# Fitting an antibody to a charged helix-turn-helix surface

A surface rich in charged side chains is chemically demanding: every polar group that a binder shields from water needs a replacement partner. This site, on a helix-turn-helix domain-containing protein from the Vibrio harveyi group, mixes acidic and basic residues across helices and loops.

Target sequence: MGVDTAIRMGMAKEKLSSSDMAGRCGVVRSTVSRWVNGKTTPSQEQQKEMAEIFRVKYNSFGGVSIRKSKPTYLD

Starting antibody Fv: VH: EVQLVESGGGLVQPGRSLKLSCLASGSIFEDYAMKWIRQAPGKGLEWVASISGLNGLTYYADTVKGRFTISRDNARNTLYLQMTSLRSEDTALYYCAATERYSKTYAILFWGPGTVVTVSS VL: EIVLTQSPTTMAASPGEKVTLNCLASSSVNYMTWYQQKSGASPKLWIYGTSNLASGVPNRFSGSGSGTSYSLAISSMEAEDVATYYCLHDWNIRTPTFGAGTKLELK

Predicted complex (target, then binder):
């Protein structure tokens, strides 16, 4: 699984738009667009942060196990 | 609900070390990104360090890089701050804080009562 | 890094007055979080995701804004609202930036 596919899948699961993802990553929306379309690749540090956002362990971002944990106290 | 209780503060001389602890109870500790935030007497809130819940990522304020180390022991539900080479500017109330996440935002949801660190000759 | 500038630094309001506290970000962000801190107490989450009131926050409080400009408003000041209010944009573990705070006092 490529990094761009992993990002698209994580965003879909978490229901994050490109704008939401840009806000969480501290980048502009166009940077996220380039990532999800495979035009550029986020840094290893950014991929580890995305793993936190998507609630998965970072082993190899494109092939990591999905950790299921759920409730937010504010929901 | 999560309860956070800090300990390990005290009066120390400049150049000395302290290790702060924060015990979390209630919900699953490993789900939270944890932070240390400090407040000098009469001053505002200042972020010190963060550690992620899942992948062990750490970040530090420039004012403490190289001197402070944040760590966590998920088996003991405990967050730590190892402080070395302490300076008078480090005098503050140190809060343990837990960041909750949801679909679109993050927020610091839980704060402890804080532990006082005084660095004075 | 994003710098948050809160204004005014100190504000006094009479009971019943409308209060507006401002938070200006040096770059665009997509939400803002607000904390209330009373003298001698830990901060409390007050408003999250720009406009959502935390549990127990009175409905006279509201939050709004987008881009670089965010506000916390109180429709009718009450004595219990005396506190310092901080804005924060939290990127989970990255360098969170607190505003310097607005101290709200009773006139």
């Amino acid at each position: 699984m490529g990094v761009d596919t992993a990002i698209r899948m994580g965003m879909a699961k978490e229901k994050l738009s490109s704008s939401d993802m840009a806000g969480r990553c501290g980048v502009v929306r166009s940077t996220v667009s380039r990532w999800v379309n495979g035009k550029t690749t986020p840094s290893q540090e950014q991929q580890k942060e995305m793993a936190e956002i998507f609630r998965v362990k970072y082993n190899s971002f494109g092939g990591v196990s999905i950790r299921k944990s759920k409730p937010t106290y504010l929901d | 609900e999560v309860q956070l209780v800090e300990s390990g503060g005290g009066l120390v001389q400049p150049g000395r070390s302290l290790k702060l602890s924060c015990l979390a109870s209630g919900s699953i500790f490993e789900d939270y990104a944890m932070k240390w935030i400090r407040q000098a007497p009469g001053k505002g809130l200042e972020w010190v360090a963060s550690i992620s819940g899942l992948n062990g990522l750490t970040y530090y304020a420039d004012t403490v890089k190289g001197r402070f180390t944040i760590s966590r022991d998920n088996a003991r539900n405990t967050l730590y701050l190892q402080m070395t080479s302490l300076r008078s500017e480090d005098t503050a109330l140190y809060y343990c804080a837990a960041t909750e996440r949801y679909s679109k935002t993050y927020a610091i949801l839980f704060w402890g009562p804080g532990t006082v660190v005084t660095v004075s000759s | 890094e994003i710098v948050l500038t809160q204004s005014p630094t100190t504000m006094a309001a009479s009971p019943g007055e409308k209060v507006t506290l401002n938070c200006l970000a040096s770059s665009s962000v997509n939400y803002m979080t607000w904390y209330q801190q009373k003298s001698g107490a830990s901060p409390k989450l007050w408003i999250y995701g720009t406009s959502n009131l935390a549990s127990g926050v009175p409905n006279r409080f509201s939050g709004s804004g987008s881009g670089t400009s965010y506000s916390l408003a109180i429709s009718s000041m009450e004595a219990e609202d005396v506190a310092t209010y901080y804005c924060l944009h939290d990127w989970n573990i990255r360098t969170p930036t607190f505003g310097a705070g607005t101290k709200l006092e009773l006139k």

The structures and binding effects described here come from computational prediction, and none is measured. Residues labelled heavy or light belong to the antibody, and all others to the target. Numbering runs sequentially along each chain, without following an antibody convention.

## Heavy L57V

Heavy Leu57, in CDR-H2, rests against Lys48 and Glu49. With valine in its place, the mutant scores below the starting design. No reliable pose emerges, but the shorter, β-branched side chain may fail to reach the hydrocarbon stems of those residues.

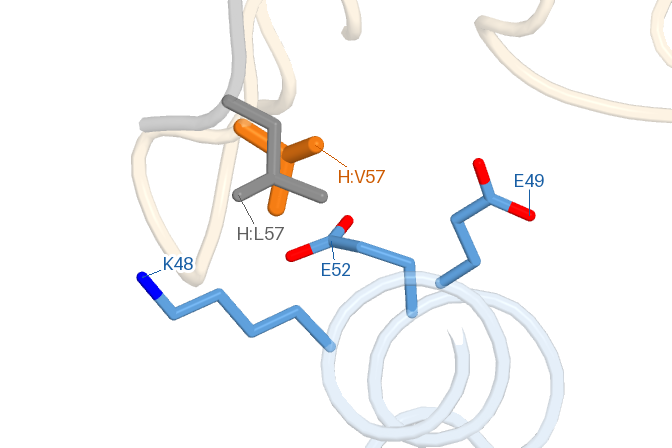
Heavy L57V beside Lys48, Glu49 and Glu52, with the old side chain gray, the new one orange and target residues blue. Here and below, any dashes link polar atoms that lie close in one sampled model; the discussion ignores those that don't recur across predictions.

## Heavy Y59D

Aspartate replaces heavy Tyr59, which hydrogen-bonds to Glu45 and Glu49. The result scores below the starting design and cannot be placed with confidence. Losing a long hydrogen-bond donor is the likely cause, perhaps compounded by adding negative charge near two glutamates.

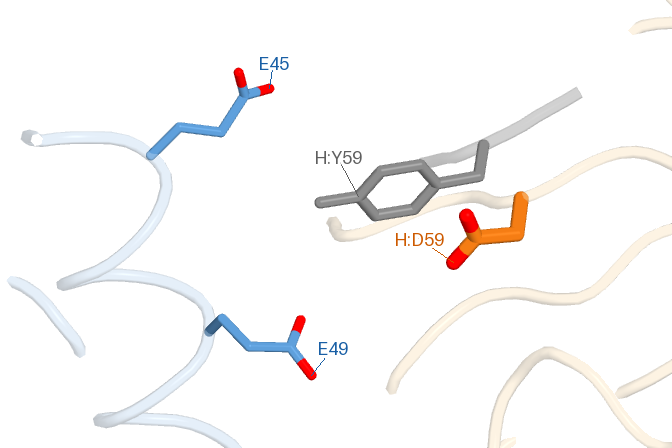
Heavy Y59D with target Glu45 and Glu49.

## Light N30R

Light Asn30, in CDR-L1, only grazes Ser19, Asp20 and Gly23. The arginine mutant scores above the start and becomes the best design so far.

Light Arg30 forms a salt bridge with Asp20, and the pose shifts. Light Trp91 now packs against Asp20, and the backbones of light Trp91 and heavy Tyr102 bond to Arg24 and Arg55, respectively. Some contacts lapse, including the salt bridge from heavy Arg101 to Glu14. Arginine's reach and charge probably help, although the rearrangement may also contribute.

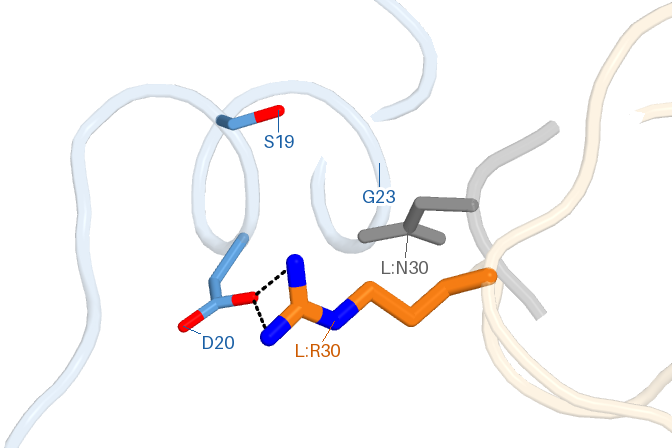
Light N30R with target Ser19, Asp20 and Gly23.

## Light N92R

In CDR-L3, light Asn92 brushes Gly23, Arg24 and Gly26. Arginine here scores below the best design so far. It makes only slight contact with Arg24, while light Trp91 and light Ile93 lose their backbone hydrogen bonds to that residue. A bulky cation beside a target arginine may unsettle the loop.

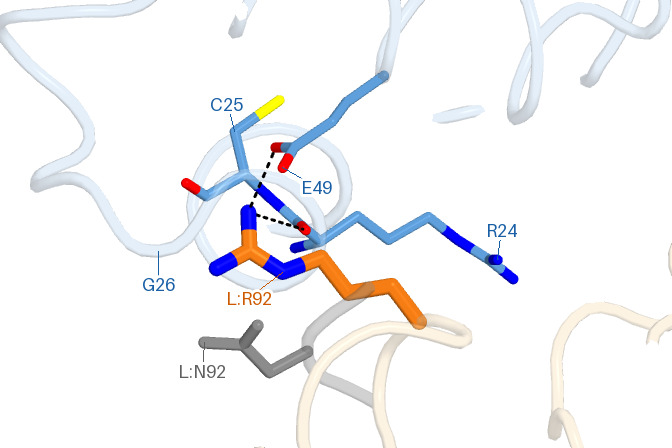
Light N92R near Arg24, Cys25, Gly26 and Glu49, with the old binder overlaid on the new pose.

## Heavy A107E

Heavy Ala107, a CDR-H3 residue in marginal contact with Leu74, becomes glutamate. This mutant scores above the best design so far, and the mutation is kept alongside light N30R. The glutamate finds no steady target partner, so the contacts do not explain the gain.

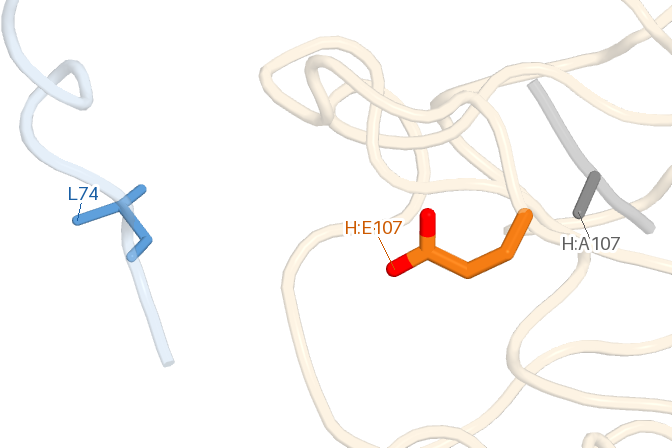
Heavy A107E with target Leu74.

## Heavy R101G

Heavy Arg101 now only skims Arg55 and Pro71. Reducing it to glycine gives a mutant that scores below the best design so far. Faint contact with Arg55 persists and some contacts form elsewhere, but heavy Leu54 leaves Lys57 and light Trp91 loses its backbone bond to Arg24. Glycine may make CDR-H3 too flexible.

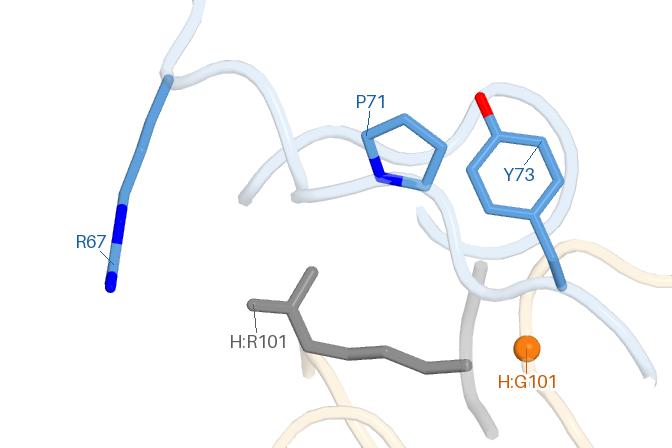
Heavy R101G with target Arg67, Pro71 and Tyr73.

## Light N92D

Aspartate replaces light Asn92, at the fringe of Gly23, Arg24 and Gly26. The mutant scores about level with the best design so far and is not kept. The same glancing contacts remain; elsewhere, light Arg30 bonds to the Lys15 backbone and heavy Tyr102 leaves Lys70. Taken with N92R, this suggests that the position accommodates an asparagine-sized group more easily than a long cation.

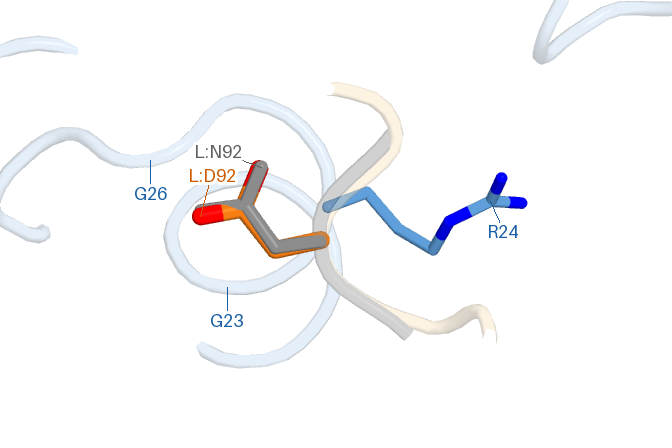
Light N92D with target Gly23, Arg24 and Gly26.

## Heavy Y59I

At this stage heavy Tyr59 both lies against Glu49 and hydrogen-bonds to it. An isoleucine mutant scores far below the best design so far. The pose shifts, and the new residue has no lasting target contact. Since acidic and hydrophobic replacements both fall short, the position probably depends on tyrosine's combination of reach and hydroxyl group.

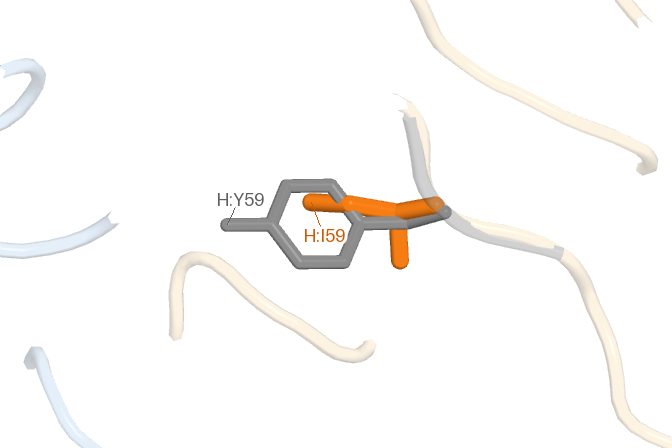
Heavy Y59I, with the old binder overlaid on the new pose.

## Heavy N55K

Heavy Asn55 hydrogen-bonds to Glu52 and the backbones of Val56 and Tyr58, and packs against Lys57 and Tyr58. With lysine substituted, the mutant scores far below the best design so far and yields no dependable pose. A compact amide can both donate and accept hydrogen bonds, so a long side chain that only donates presumably cannot sustain this network.

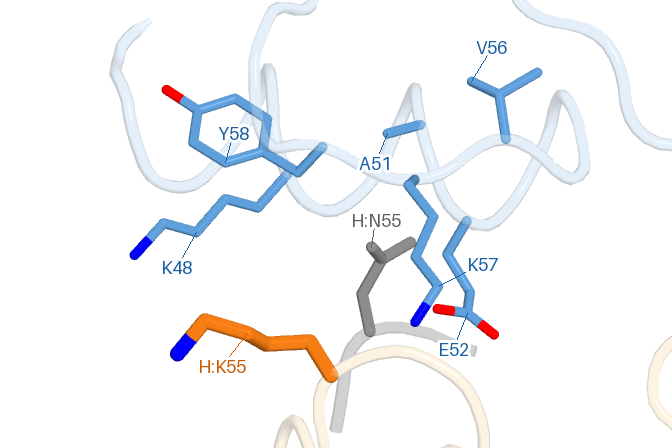
Heavy N55K overlaid on the earlier design's pose, near Glu52, Val56, Lys57 and Tyr58.

## Heavy L54Y

Heavy Leu54 lies along Arg55, Val56 and Lys57, with its backbone bonded to Glu52. The tyrosine mutant scores above the best design so far, and this mutation joins light N30R and heavy A107E.

Heavy Tyr54 retains the backbone bond, adds another to Lys57, and packs against Glu52 and Arg55. Heavy Leu57 also settles against Glu52 and light Arg94 bonds to the Cys25 backbone, although heavy Tyr102 leaves Lys70. The broad ring may cover the stems of charged side chains while seating CDR-H2 more closely.

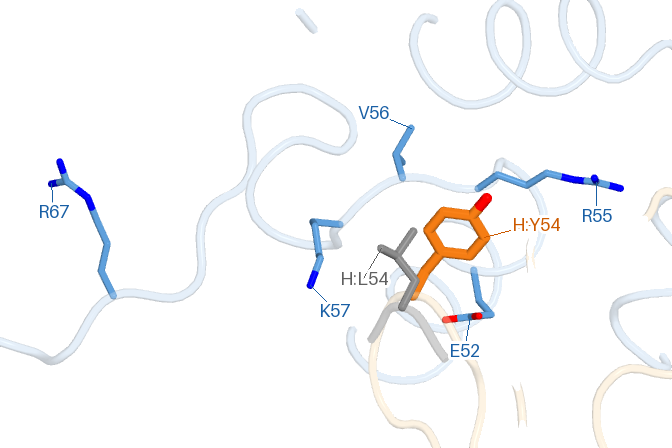
Heavy L54Y with target Glu52, Arg55, Val56, Lys57 and Arg67.

## Heavy Y106T

Threonine replaces heavy Tyr106, which rests on Arg24 and hydrogen-bonds to both Arg24 and Arg55. The result scores far below the best design so far. Threonine holds no steady contact, the pose moves, and heavy Ser103 loses its bond to Arg55. A new salt bridge from heavy Glu107 to Arg24 apparently cannot make up for a ring and hydroxyl that engage both arginines.

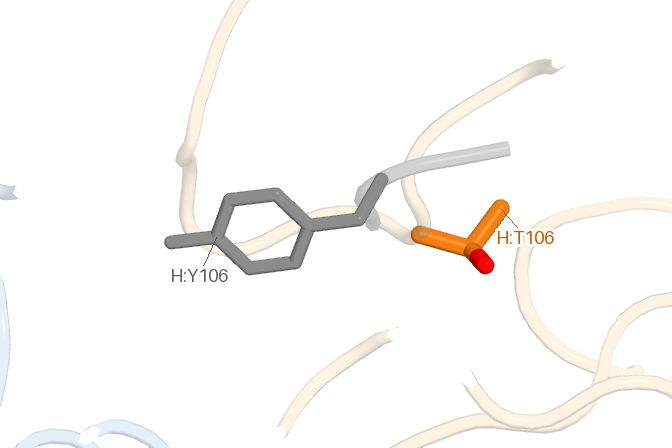
Heavy Y106T, with the old binder overlaid on the new pose.

## Heavy S103T

Heavy Ser103 hydrogen-bonds to Arg55 through its backbone. Changed to threonine, it gives a mutant that scores far below the best design so far. That bond disappears, as do the light Trp91 bond to Arg24 and light Ile93 packing against Ile53, despite gains such as a salt bridge from heavy Arg101 to Glu52. The added methyl group may disfavor the loop shape that presents the backbone to Arg55.

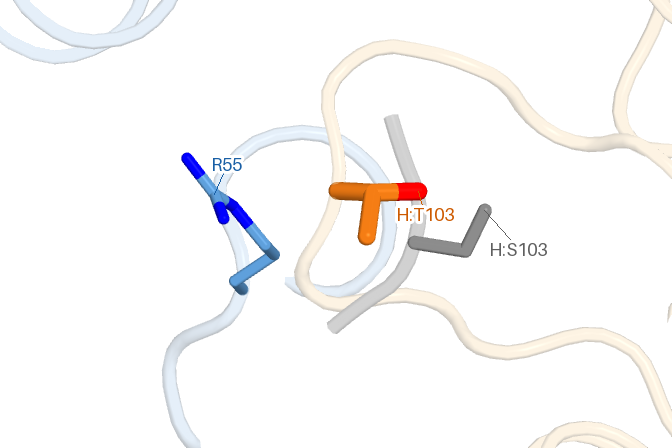
Heavy S103T with target Arg55.

## Heavy E30D

Heavy Glu30, in CDR-H1, pairs with Arg67 in the starting design but by now has no regular partner. Aspartate scores about the same as the best design so far and is not adopted. It too makes no steady contact, which probably explains why shortening the side chain matters so little.

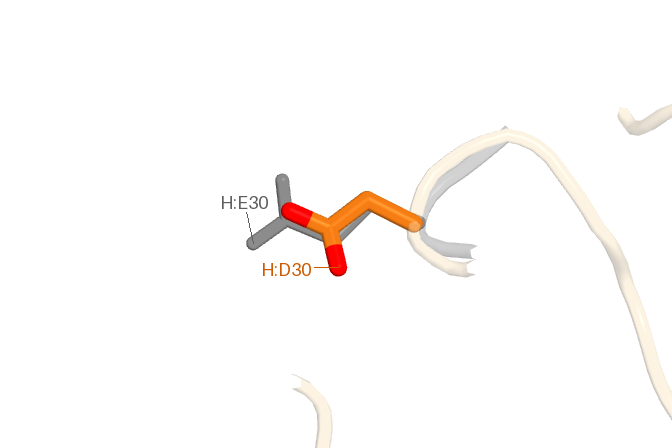
A close-up of heavy E30D.

## Heavy S103D

Aspartate takes the place of heavy Ser103, whose backbone bonds to Arg55. This mutant scores far below the best design so far. The carboxylate finds no stable target partner, and heavy Tyr102 also loses its bond to Arg55. Heavy Arg101 regains Glu14 but sits near the like charges of Arg24 and Arg55. As with threonine, a side chain larger than serine seems to disturb the loop.

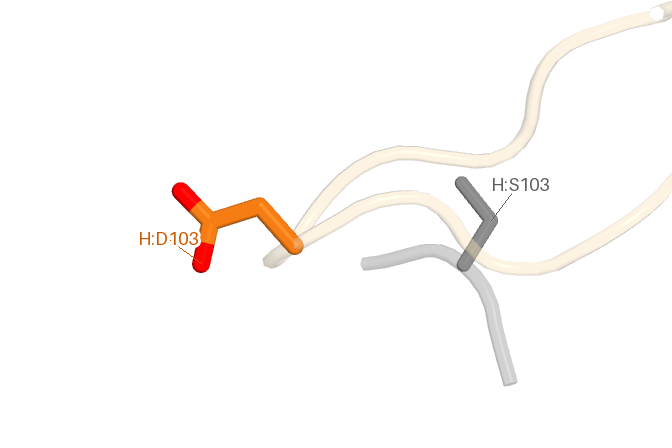
Heavy S103D, with the old binder overlaid on the new pose.

## Heavy Y102P

Heavy Tyr102 meets Arg55 through a backbone hydrogen bond. The proline mutant scores far below the best design so far. Proline packs against Arg55 without forming the bond, the pose shifts, and heavy Ser103 and light Trp91 lose their backbone bonds to the target. Proline's constrained ring probably imposes an unsuitable shape on CDR-H3.

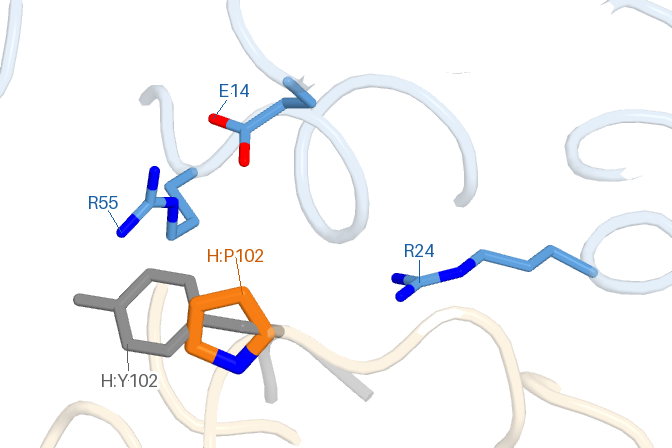
Heavy Y102P near Glu14, Arg24 and Arg55, with the old binder overlaid on the new pose.

## Light N30R, heavy A107E and heavy L54Y together

The best design overall carries these three mutations and scores far above the start. Its interface is predicted with moderate confidence.

Final sequence: VH: EVQLVESGGGLVQPGRSLKLSCLASGSIFEDYAMKWIRQAPGKGLEWVASISGYNGLTYYADTVKGRFTISRDNARNTLYLQMTSLRSEDTALYYCAATERYSKTYEILFWGPGTVVTVSS VL: EIVLTQSPTTMAASPGEKVTLNCLASSSVRYMTWYQQKSGASPKLWIYGTSNLASGVPNRFSGSGSGTSYSLAISSMEAEDVATYYCLHDWNIRTPTFGAGTKLELK

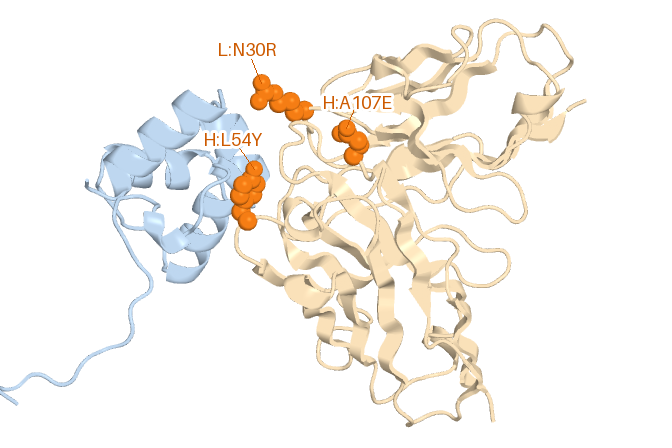
The final complex, with the target pale blue, the binder pale orange and side chains that differ from the start as orange spheres.

## What this target asks of a binder

Along the target's Lys48 to Tyr58 stretch, the predictions favor a CDR-H2 that combines packing with hydrogen bonds. Heavy Ser52 and the neighboring backbone bond to Glu52, while the amide of heavy Asn55 also engages the target's main chain. Around them, the preferred side chains are an aromatic ring at heavy 54, leucine at heavy 57 and a tyrosine that reaches Glu49 from heavy 59.

Around Arg24 and Arg55, the models favor tyrosine at heavy 106, a small serine at heavy 103, and undisturbed backbone bonds from heavy Tyr102, light Trp91 and light Ile93. Arginines at light 30 and light 94 pair with Asp20 and Glu49. Glutamate is preferred to alanine at heavy 107, for reasons the contacts leave open.

The predictions argue against shortening the contacting tyrosines or heavy Leu57, and against long cations at heavy 55 or light 92. In CDR-H3 they disfavor glycine at heavy 101, proline at heavy 102, and threonine or aspartate at heavy 103, probably because these side chains alter how the loop's backbone meets the target.